# Mutations in a minibinder against a Geomonas DUF4123 protein

The target was a DUF4123 domain-containing protein from Geomonas.

Target sequence: MPGNDPLDNGSDLSMGVQRFFSRLTTPLYAVIDTARDRRALSLLEDADCDYQILHPPRLSLAMDRRGPHLILLRPDSFFFNRLIHAGWGNSWGIFLAGPSDIATVRRHLRRLLFVTLQDGQRFMFRFYDPRVLREFLPNSSERELRLFFGPLTAIYLESRDGREVACYSLERSRETEEHLSCEGLREYKVKLT

Starting binder sequence: GLTISEELGDSVVAKMAVIFFKIAMREAKSEEEKKEIRKIFNEVLKKYKGNAREQALEMEKNV

Predicted starting complex, target first:
């Protein structure tokens, strides 16, 4: 039954998203920002799944559960169904394909969280916000793309209106040449209905 | 390492500042809210020189 959420278009979109992800054969992760929406925090607190906060907790903030969480997903799980139904189209996070070892993925993503300026100041890179990443990836240099992807093989984002999955990967055939095209980024979209 | 790259840091931060401004302006619900967002962005922009400042000024022409 569709909810009253403006971006909750009922079972057709949710089923489309779940169908898309269920066909993938690579390990699937999400990075979900529980500071984005109270419902996201509540969902993770009730979850019986493997998740880890990305930035280190401080002692005085040991109970701080707000922020980006890395989750190893099972697309056939009840948790995944609820995540998509409540979160898709609401900018809760991003989806990633990568190696099966969550520690490898976590270590990589933690390296991306902070960007160091030439004066030594650190700035938090909110790559896990699909509104940010959707703009960032197409405007990235070849070097930035290689650093961003690291061990990741694909990135999946909700489109701006939530009706498509935007899919990103590095151009594999270009790795055998001395130079890549001006993009280096493979992008395609899959309609959910 | 802890970062993407120090030589790439300023470029990444400049892109992020512009992206956040675009998102905030797009999601603003009133002209009063847009004015406040621009004021905040201008304060942030004072901390950057060169390319980031020029990109922000170019965006402002079309907002």
């Amino acid at each position: 039954m569709p909810g009253n959420d403006p971006l909750d278009n009922g079972s057709d979109l949710s089923m489309g998203v779940q169908r898309f992800f269920s066909r993938l054969t690579t390990p699937l992760y999400a990075v979900i920002d529980t500071a984005r929406d109270r419902r996201a925090l509540s969902l993770l607190e009730d979850a019986d799944c493997d998740y880890q906060i990305l930035h280190p907790p401080r002692l005085s903030l040991a109970m701080d559960r707000r922020g980006p969480h890395l989750i190893l997903l099972r697309p056939d799980s009840f948790f995944f169904n609820r995540l998509i139904h409540a979160g898709w189209g609401n900018s809760w996070g991003i989806f990633l394909a990568g190696p099966s070892d969550i520690a490898t993925v976590r270590r990589h993503l933690r390296r991306l969280l902070f960007v160091t300026l030439q004066d030594g100041q650190r700035f938090m890179f909110r790559f896990y916000d699909p509104r940010v990443l959707r703009e960032f990836l197409p405007n990235s240099s070849e070097r930035e793309l290689r650093l961003f992807f690291g061990p990741l093989t694909a990135i999946y984002l909700e489109s701006r209106d939530g009706r498509e999955v935007a899919c990103y990967s590095l151009e594999r055939s270009r790795e055998t040449e001395e130079h890549l095209s001006c993009e280096g980024l493979r992008e395609y979209k899959v309609k959910l209905t | 390492g802890l970062t993407i790259s120090e030589e790439l840091g300023d470029s990444v931060v400049a892109k992020m500042a512009v992206i956040f401004f675009k998102i905030a302006m797009r999601e603003a619900k009133s002209e009063e809210e847009k004015k406040e967002i621009r004021k905040i962005f201008n304060e942030v922009l004072k901390k950057y020189k060169g390319n980031a400042r020029e990109q922000a000024l170019e965006m402002e022409k079309n907002v």

All structures and binding effects described here were computed, and none was measured.

## Arg26→His

The first variant put histidine in place of binder Arg26, a helix 1 residue that formed a salt bridge with target Glu135 while lying against the like-charged Arg160. It ranked about level with the starting design, which remained the incumbent, or best design so far. His26 made no lasting target contact, so losing an attraction and a repulsion together may have balanced out.

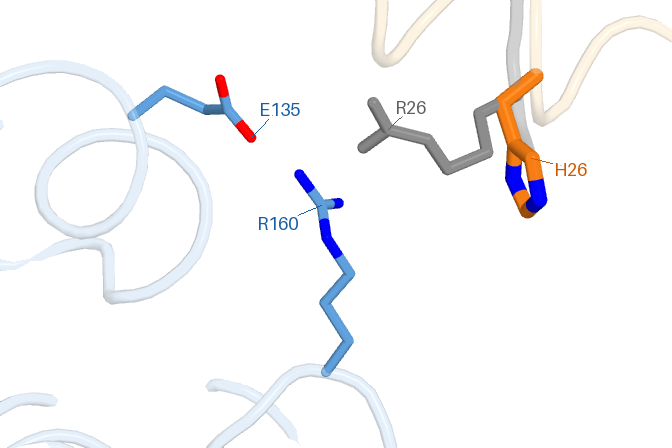
Arg26→His, with the old side chain in gray, the new one in orange, and target Glu135 and Arg160 in blue. These views use one predicted model apiece and draw its polar contacts as dashes; the text counts only contacts that most of the models share.

## Asp10→Glu and Glu27→Gln

In binder helix 1, Asp10 hydrogen-bonded to the backbone of target Gln118, and Glu27 paired with target Arg131. Mutating both left predicted binding essentially unchanged, and the incumbent stayed. Glu10 rested against target Leu117 and Gln118, while Gln27 only grazed Arg131, suggesting that this salt bridge was dispensable.

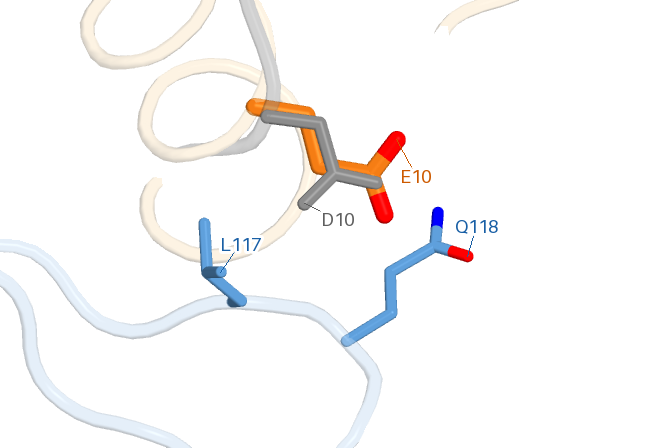
Asp10→Glu beside target Leu117 and Gln118.

## Thr3→Asp and Val13→Leu

Binder loop residue Thr3 brushed target Arg111, Phe114 and Thr116, and Val13 in helix 1 sat against target Leu117 and Phe123. The double variant ranked about the same and was set aside. Asp3 hydrogen-bonded to Thr116, and Leu13 additionally reached target Val115. These gains may have been offset, since binder Asp10 lost its hydrogen bond and binder Met16 left Phe123.

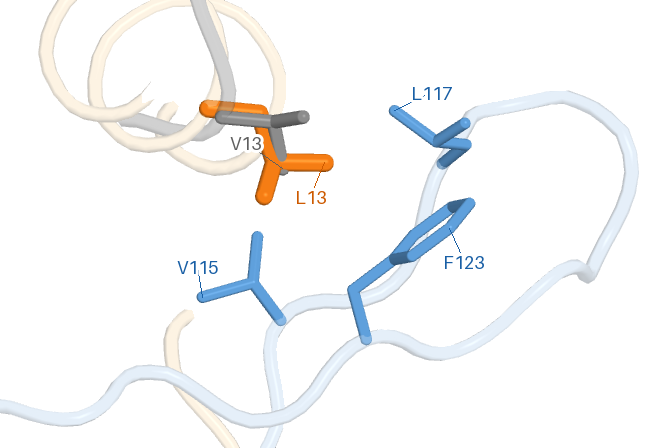
Val13→Leu with target Val115, Leu117 and Phe123.

## Val12→Ser and Lys15→Glu

Binder Val12, in helix 1, nestled against target Val115 and Phe136. A turn later, Lys15 hydrogen-bonded to the backbone of target Asn139 and formed a salt bridge with Glu144. With both replaced, the variant ranked far worse and was discarded. It could not be placed reliably on the target. Lost hydrophobic packing and a negative charge facing Glu144 were both plausible causes.

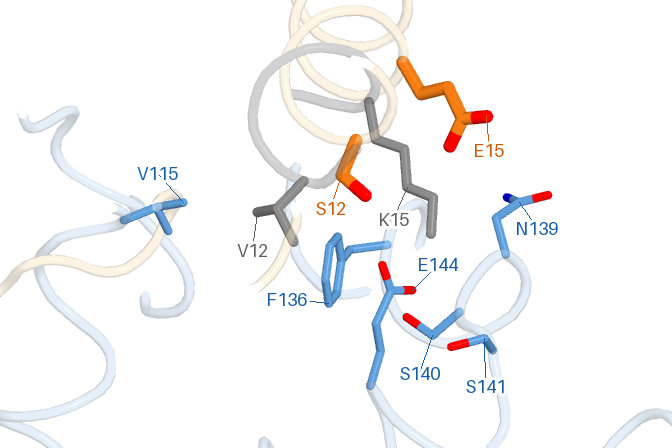
Val12→Ser and Lys15→Glu laid onto the earlier pose, with target Val115, Phe136, Asn139 and Glu144.

## Leu8→Phe and Asp10→Glu

Leu8, in binder helix 1, leaned on target Arg143, while binder Asp10 bonded to the backbone of target Gln118. Together the mutations were predicted to improve binding, and this variant became the incumbent.

Phe8 reached target Leu112, Val115, Phe136, Glu144 and Leu147. Glu10 kept the backbone bond and added contact with target Leu117. An aromatic ring filling a largely hydrophobic patch was a likely explanation, although neither mutation was tested alone.

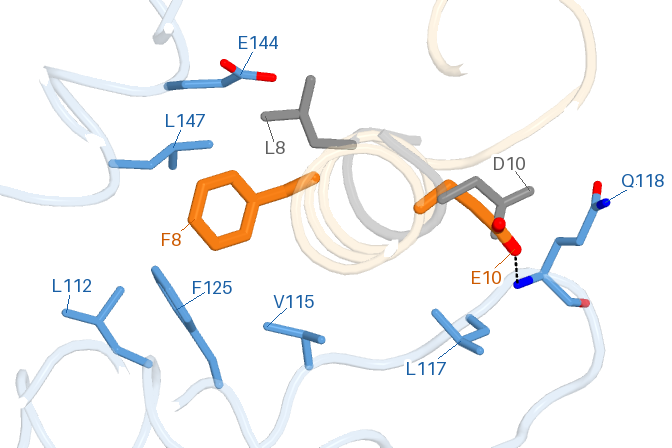
Leu8→Phe and Asp10→Glu with target Leu112, Val115, Leu117, Gln118, Phe125, Glu144 and Leu147.

## Lys15→Leu and Lys22→Asn

This variant replaced two lysines in binder helix 1: Lys15, which touched target Phe136, Asn139 and Glu144, and Lys22, which paired with target Glu135. The modelled interaction got weaker, so both lysines were retained. No dependable pose emerged, but removing positive charges opposite two target glutamates probably contributed.

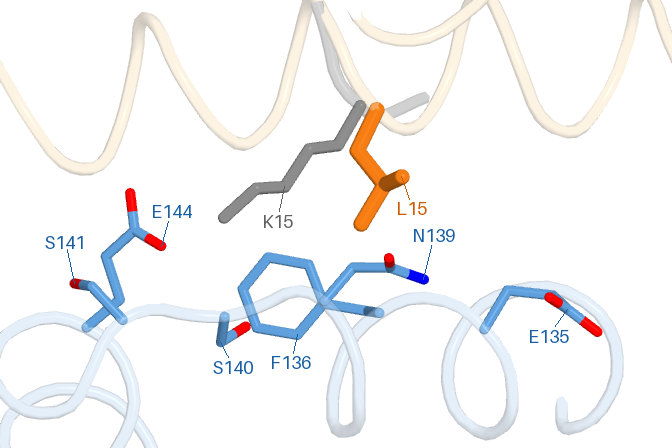
Lys15→Leu near target Glu135, Phe136, Asn139 and Glu144.

## Met59→Ile

Met59, in binder helix 3, lay against target Asn139. Isoleucine made no appreciable difference to the ranking and was not adopted. Ile59 had no persistent target contact. Elsewhere, binder Met16 and Phe20 gained contact with target Arg126, and binder Lys22 lost its salt bridge. Neither that bridge nor the methionine appeared essential.

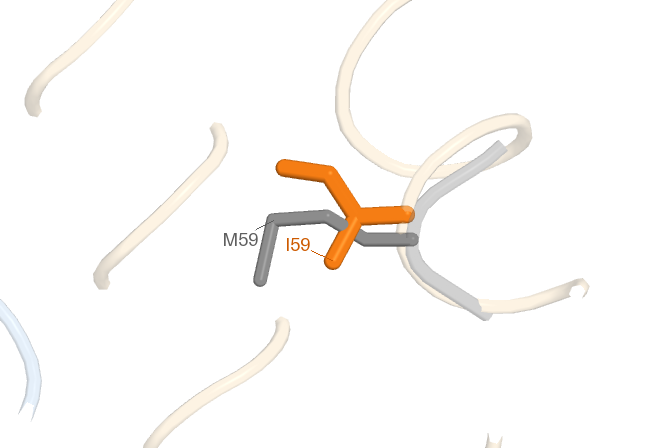
Met59→Ile, with the old binder laid onto the new pose and no target residue close enough to draw.

## Leu2→Ile

Leu2, in the binder's opening loop, touched target Gln118. Its isomer isoleucine ranked about level, leaving the incumbent in place. Ile2 did not hold the contact, which suggested that it contributed little.

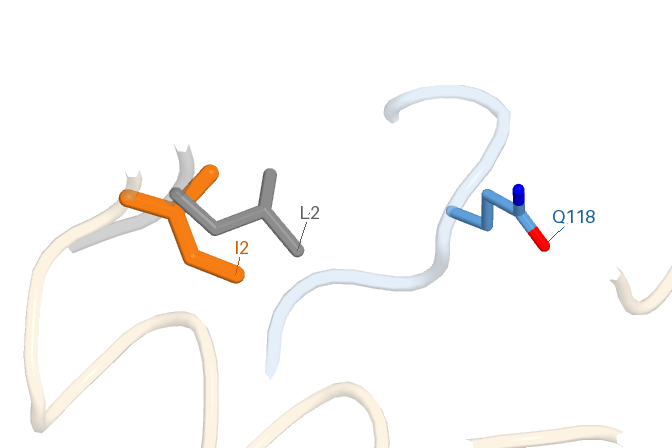
Leu2→Ile beside target Gln118.

## Phe8→Leu and Phe20→Glu

In binder helix 1, Phe8 occupied the patch around target Leu112, Val115 and Phe136, and Phe20 touched target Val132. Predicted binding held steady when both were mutated, and the incumbent was kept. Leu8 reached only target Arg143 and Glu144, while Glu20 formed a salt bridge with target Arg126. That bridge may have compensated for the lost packing, or the ring at position 8 may have mattered less than its contacts implied.

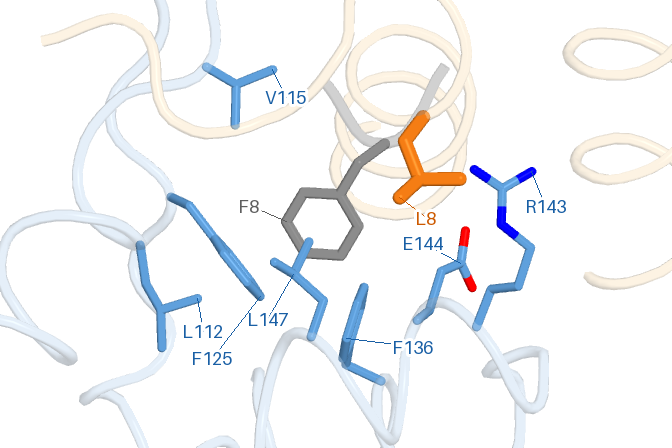
Phe8→Leu with target Leu112, Val115, Phe125, Phe136, Arg143, Glu144 and Leu147.

## Lys15→Leu

Binder Lys15, which lay along target Phe136 and bonded to Glu144 and the Asn139 backbone, was next mutated alone. Leucine was predicted to impair binding and was dropped. It preserved the Phe136 contact but neither polar bond, and binder Lys22 also lost its bridge to target Glu135. The lysine's charged tip therefore seemed to supply something that hydrocarbon alone could not.

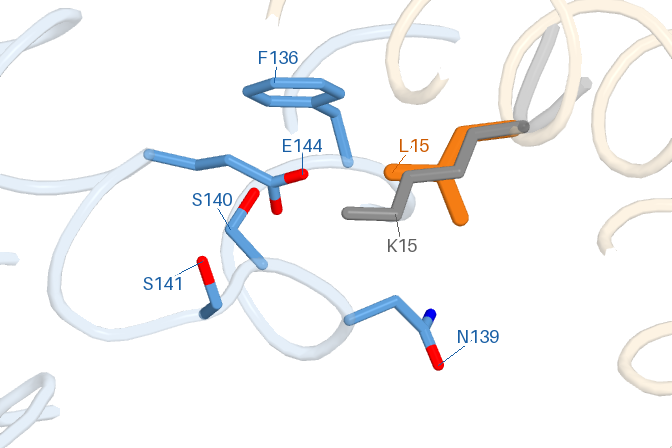
Lys15→Leu with target Phe136, Asn139, Ser140, Ser141 and Glu144.

## Gly9→Arg and Arg26→Glu

Gly9, in binder helix 1, skimmed target Val115, Thr116 and Leu117, while binder Arg26 contacted target Glu135 and Arg160. This variant ranked worse and was not carried forward. Glu26 paired with Arg160 but now faced the like-charged Glu135. Arg9 settled against Val115, which binder Phe8 no longer touched. Either charge repulsion or crowding at the former glycine could have been responsible.

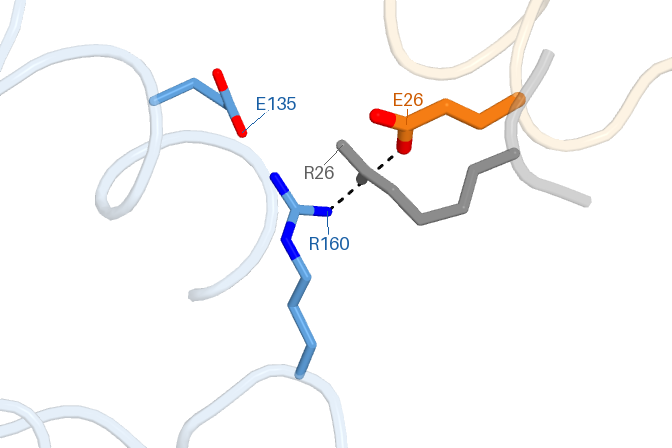
Arg26→Glu with target Glu135 and Arg160.

## Ile4→Glu and Arg53→Tyr

Ile4, early in binder helix 1, made only glancing contact with target Arg143 and Leu147, and Arg53 in binder helix 3 had no stable target partner. The modelled interaction got stronger with the two mutations, giving a new incumbent.

Glu4 lay against both target residues and formed a salt bridge with Arg143, whereas Tyr53 made no lasting contact in this model. The new charge pair offered a plausible reason, but the effects of the mutations were not separated.

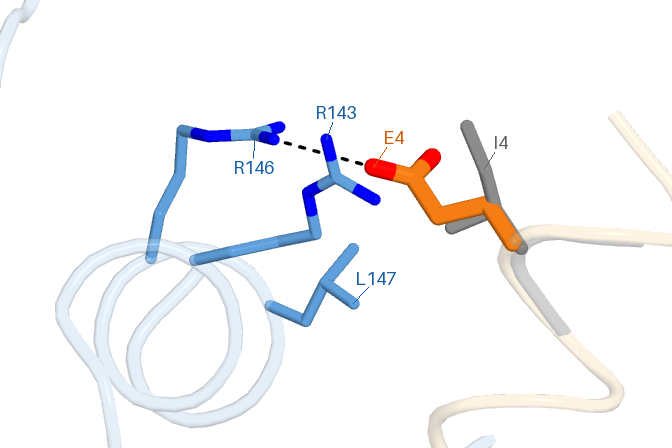
Ile4→Glu beside target Arg143, Arg146 and Leu147.

## Ala14→Ser

Ala14, in binder helix 1, had no consistent contact with the target. The serine variant ranked far better and took over as the incumbent.

Ser14 made no consistent contact either. Binder Ser11, Ile23 and Glu27 gained packing against target Glu144, Val132 and Arg131, respectively, while binder Met16, Phe20 and Met59 lost contacts. The helix may have settled differently, but the contacts did not explain so large a gain.

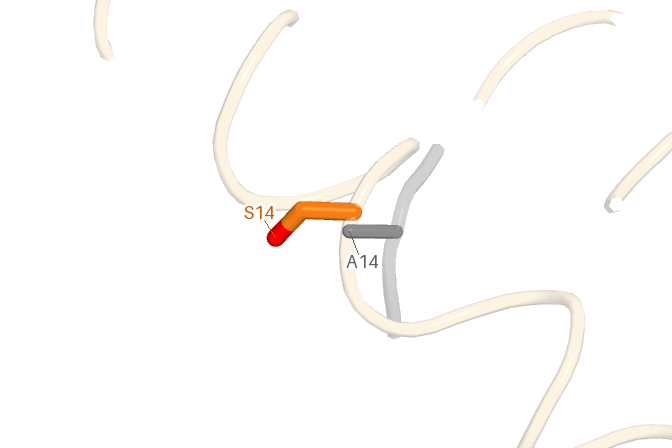
Ala14→Ser, with no target residue near enough to be drawn.

## Ile19→Arg

Ile19, in binder helix 1, fitted against target Val132, Glu135 and Phe136. Arginine was predicted to impair binding severely and was rejected. Although Arg19 formed a salt bridge with Glu135, it lost Phe136 and approached the positive target Arg131. Binder Met16 also lost target Phe125. The new charge pair apparently could not make up for repulsion and disrupted hydrophobic packing.

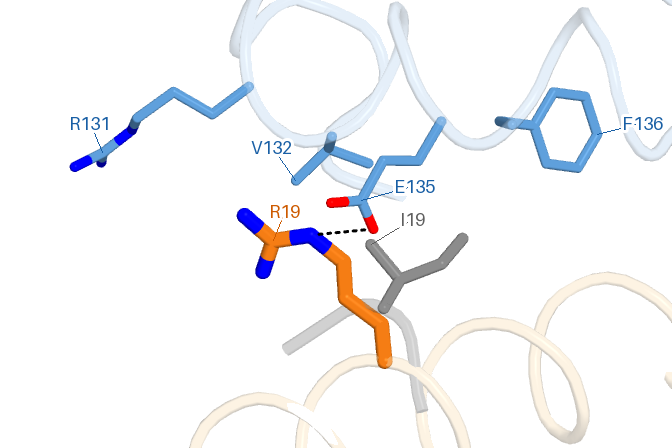
Ile19→Arg among target Arg131, Val132, Glu135 and Phe136.

## Arg26→Ser and Leu57→Phe

Binder Arg26 still contacted target Glu135 and Arg160, and Leu57 in binder helix 3 rested on target Phe123. Replacing both made the modelled interaction much weaker, and the incumbent stood. Neither new residue kept hold of the target. Because histidine at position 26 had shed the same contacts without penalty, suspicion fell on Phe57, though that earlier comparison involved a different incumbent.

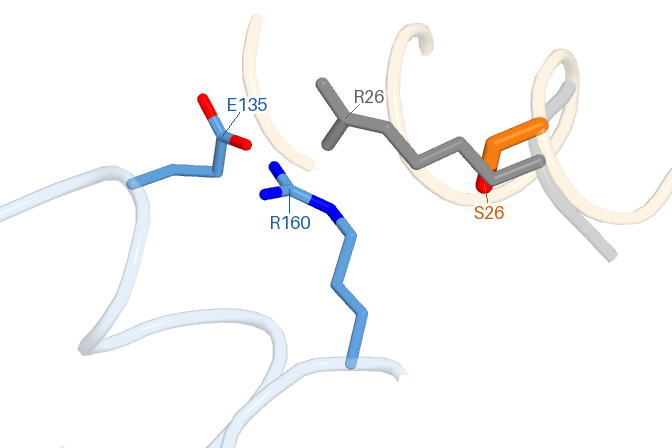
Arg26→Ser with target Glu135 and Arg160.

## Glu60→Ala

Glu60, in binder helix 3, formed a salt bridge with target Arg126. The alanine variant ranked far worse, so glutamate stayed. Ala60 no longer engaged the target, and the packing that binder Ser11, Ile23 and Glu27 had gained alongside Ser14 disappeared. The bridge may thus have helped orient the whole binder.

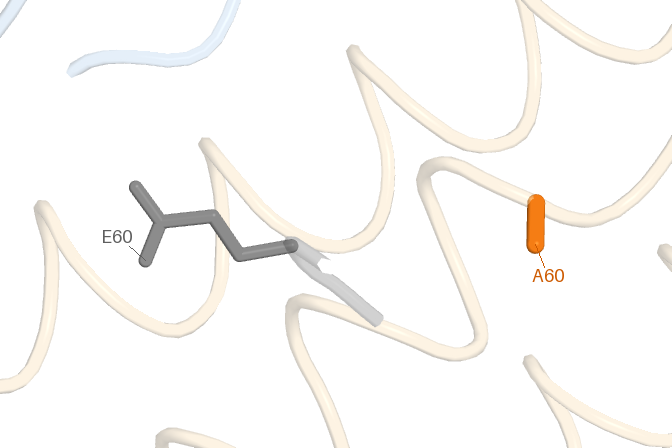
Glu60→Ala, with the old binder laid onto the new pose and no target residue within drawing range.

## Glu7→Trp and Val63→Asp

Glu7, in binder helix 1, paired with target Arg143, and the binder's terminal Val63 lightly brushed target Arg131. The mutations were predicted to impair binding greatly, and neither was kept. Trp7 spread over target Arg143, Glu144 and Leu147, while Asp63 found no steady partner. Binder Phe8, Val12 and Lys15 lost interactions with target Phe136, Val115 and Asn139, respectively, so the bulky ring may have displaced the helix as well as removing a salt bridge.

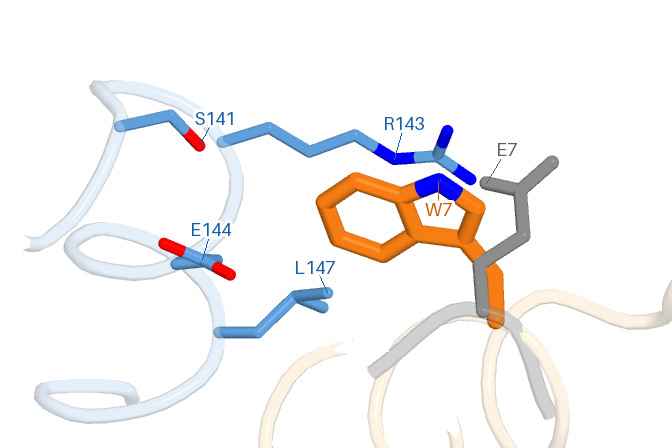
Glu7→Trp beside target Ser141, Arg143, Glu144 and Leu147.

## Leu2→Met and Glu6→Gln

Binder Leu2, in the loop, and Glu6, in helix 1, both touched target Gln118. The ranking hardly moved when they were mutated, and the incumbent was retained. Both replacements kept that contact, and Gln6 also reached target Leu117. This edge of the interface seemed tolerant of similarly sized side chains.

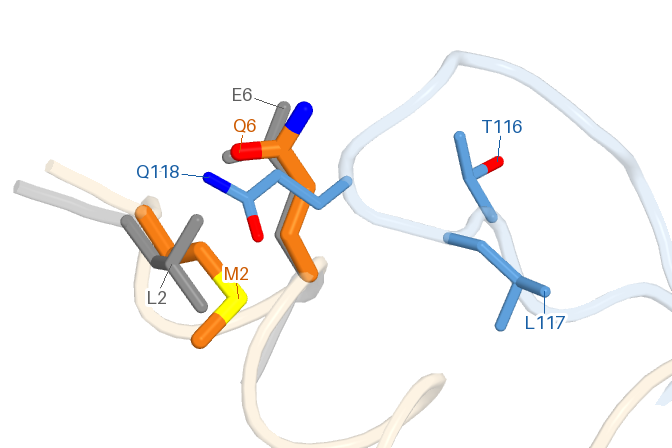
Leu2→Met and Glu6→Gln with target Thr116, Leu117 and Gln118.

## The final design and what the predictions favored

The best design was the Ala14→Ser variant, which also carried Ile4→Glu, Leu8→Phe, Asp10→Glu and Arg53→Tyr. It ranked far better than the start, and its interface was predicted with confidence.

Final binder sequence: GLTESEEFGESVVSKMAVIFFKIAMREAKSEEEKKEIRKIFNEVLKKYKGNAYEQALEMEKNV

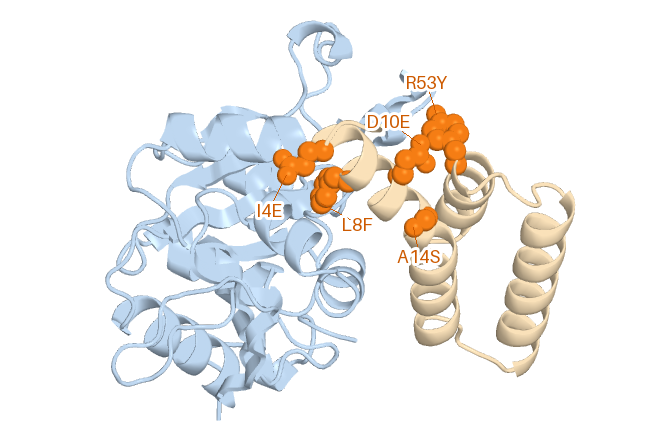
The final complex, with the target in pale blue, the binder in pale orange and the mutated side chains as orange spheres.

The predictions favored a hydrophobic face on binder helix 1. Phe8, Val12, Val13, Met16 and Ile19 covered a target surface that included Val115, Leu117, Phe123, Phe125, Val132 and Phe136. From binder helix 3, Tyr53, Ala56 and Leu57 also met Phe123, and in the final model Tyr53 hydrogen-bonded to the backbone of target Arg122.

Around this core, the models favored complementary charges. Single mutations supported a lysine at binder position 15, for target Glu144 and the Asn139 backbone, and a glutamate at 60, for target Arg126. Evidence for acidic side chains at 4 and 7, near target Arg143, came only from paired mutations, and only Glu7 held that salt bridge in the final model. Serine was strongly preferred to alanine at 14, for reasons that remained unclear.

The predictions argued against putting arginine at hydrophobic position 19 or removing the charges at 15 and 60. Less conclusively, they disfavored a small polar residue at 12 and added bulk at 7, 9 or 57. A new salt bridge or wider contact did not ensure stronger predicted binding when existing interactions were lost in exchange.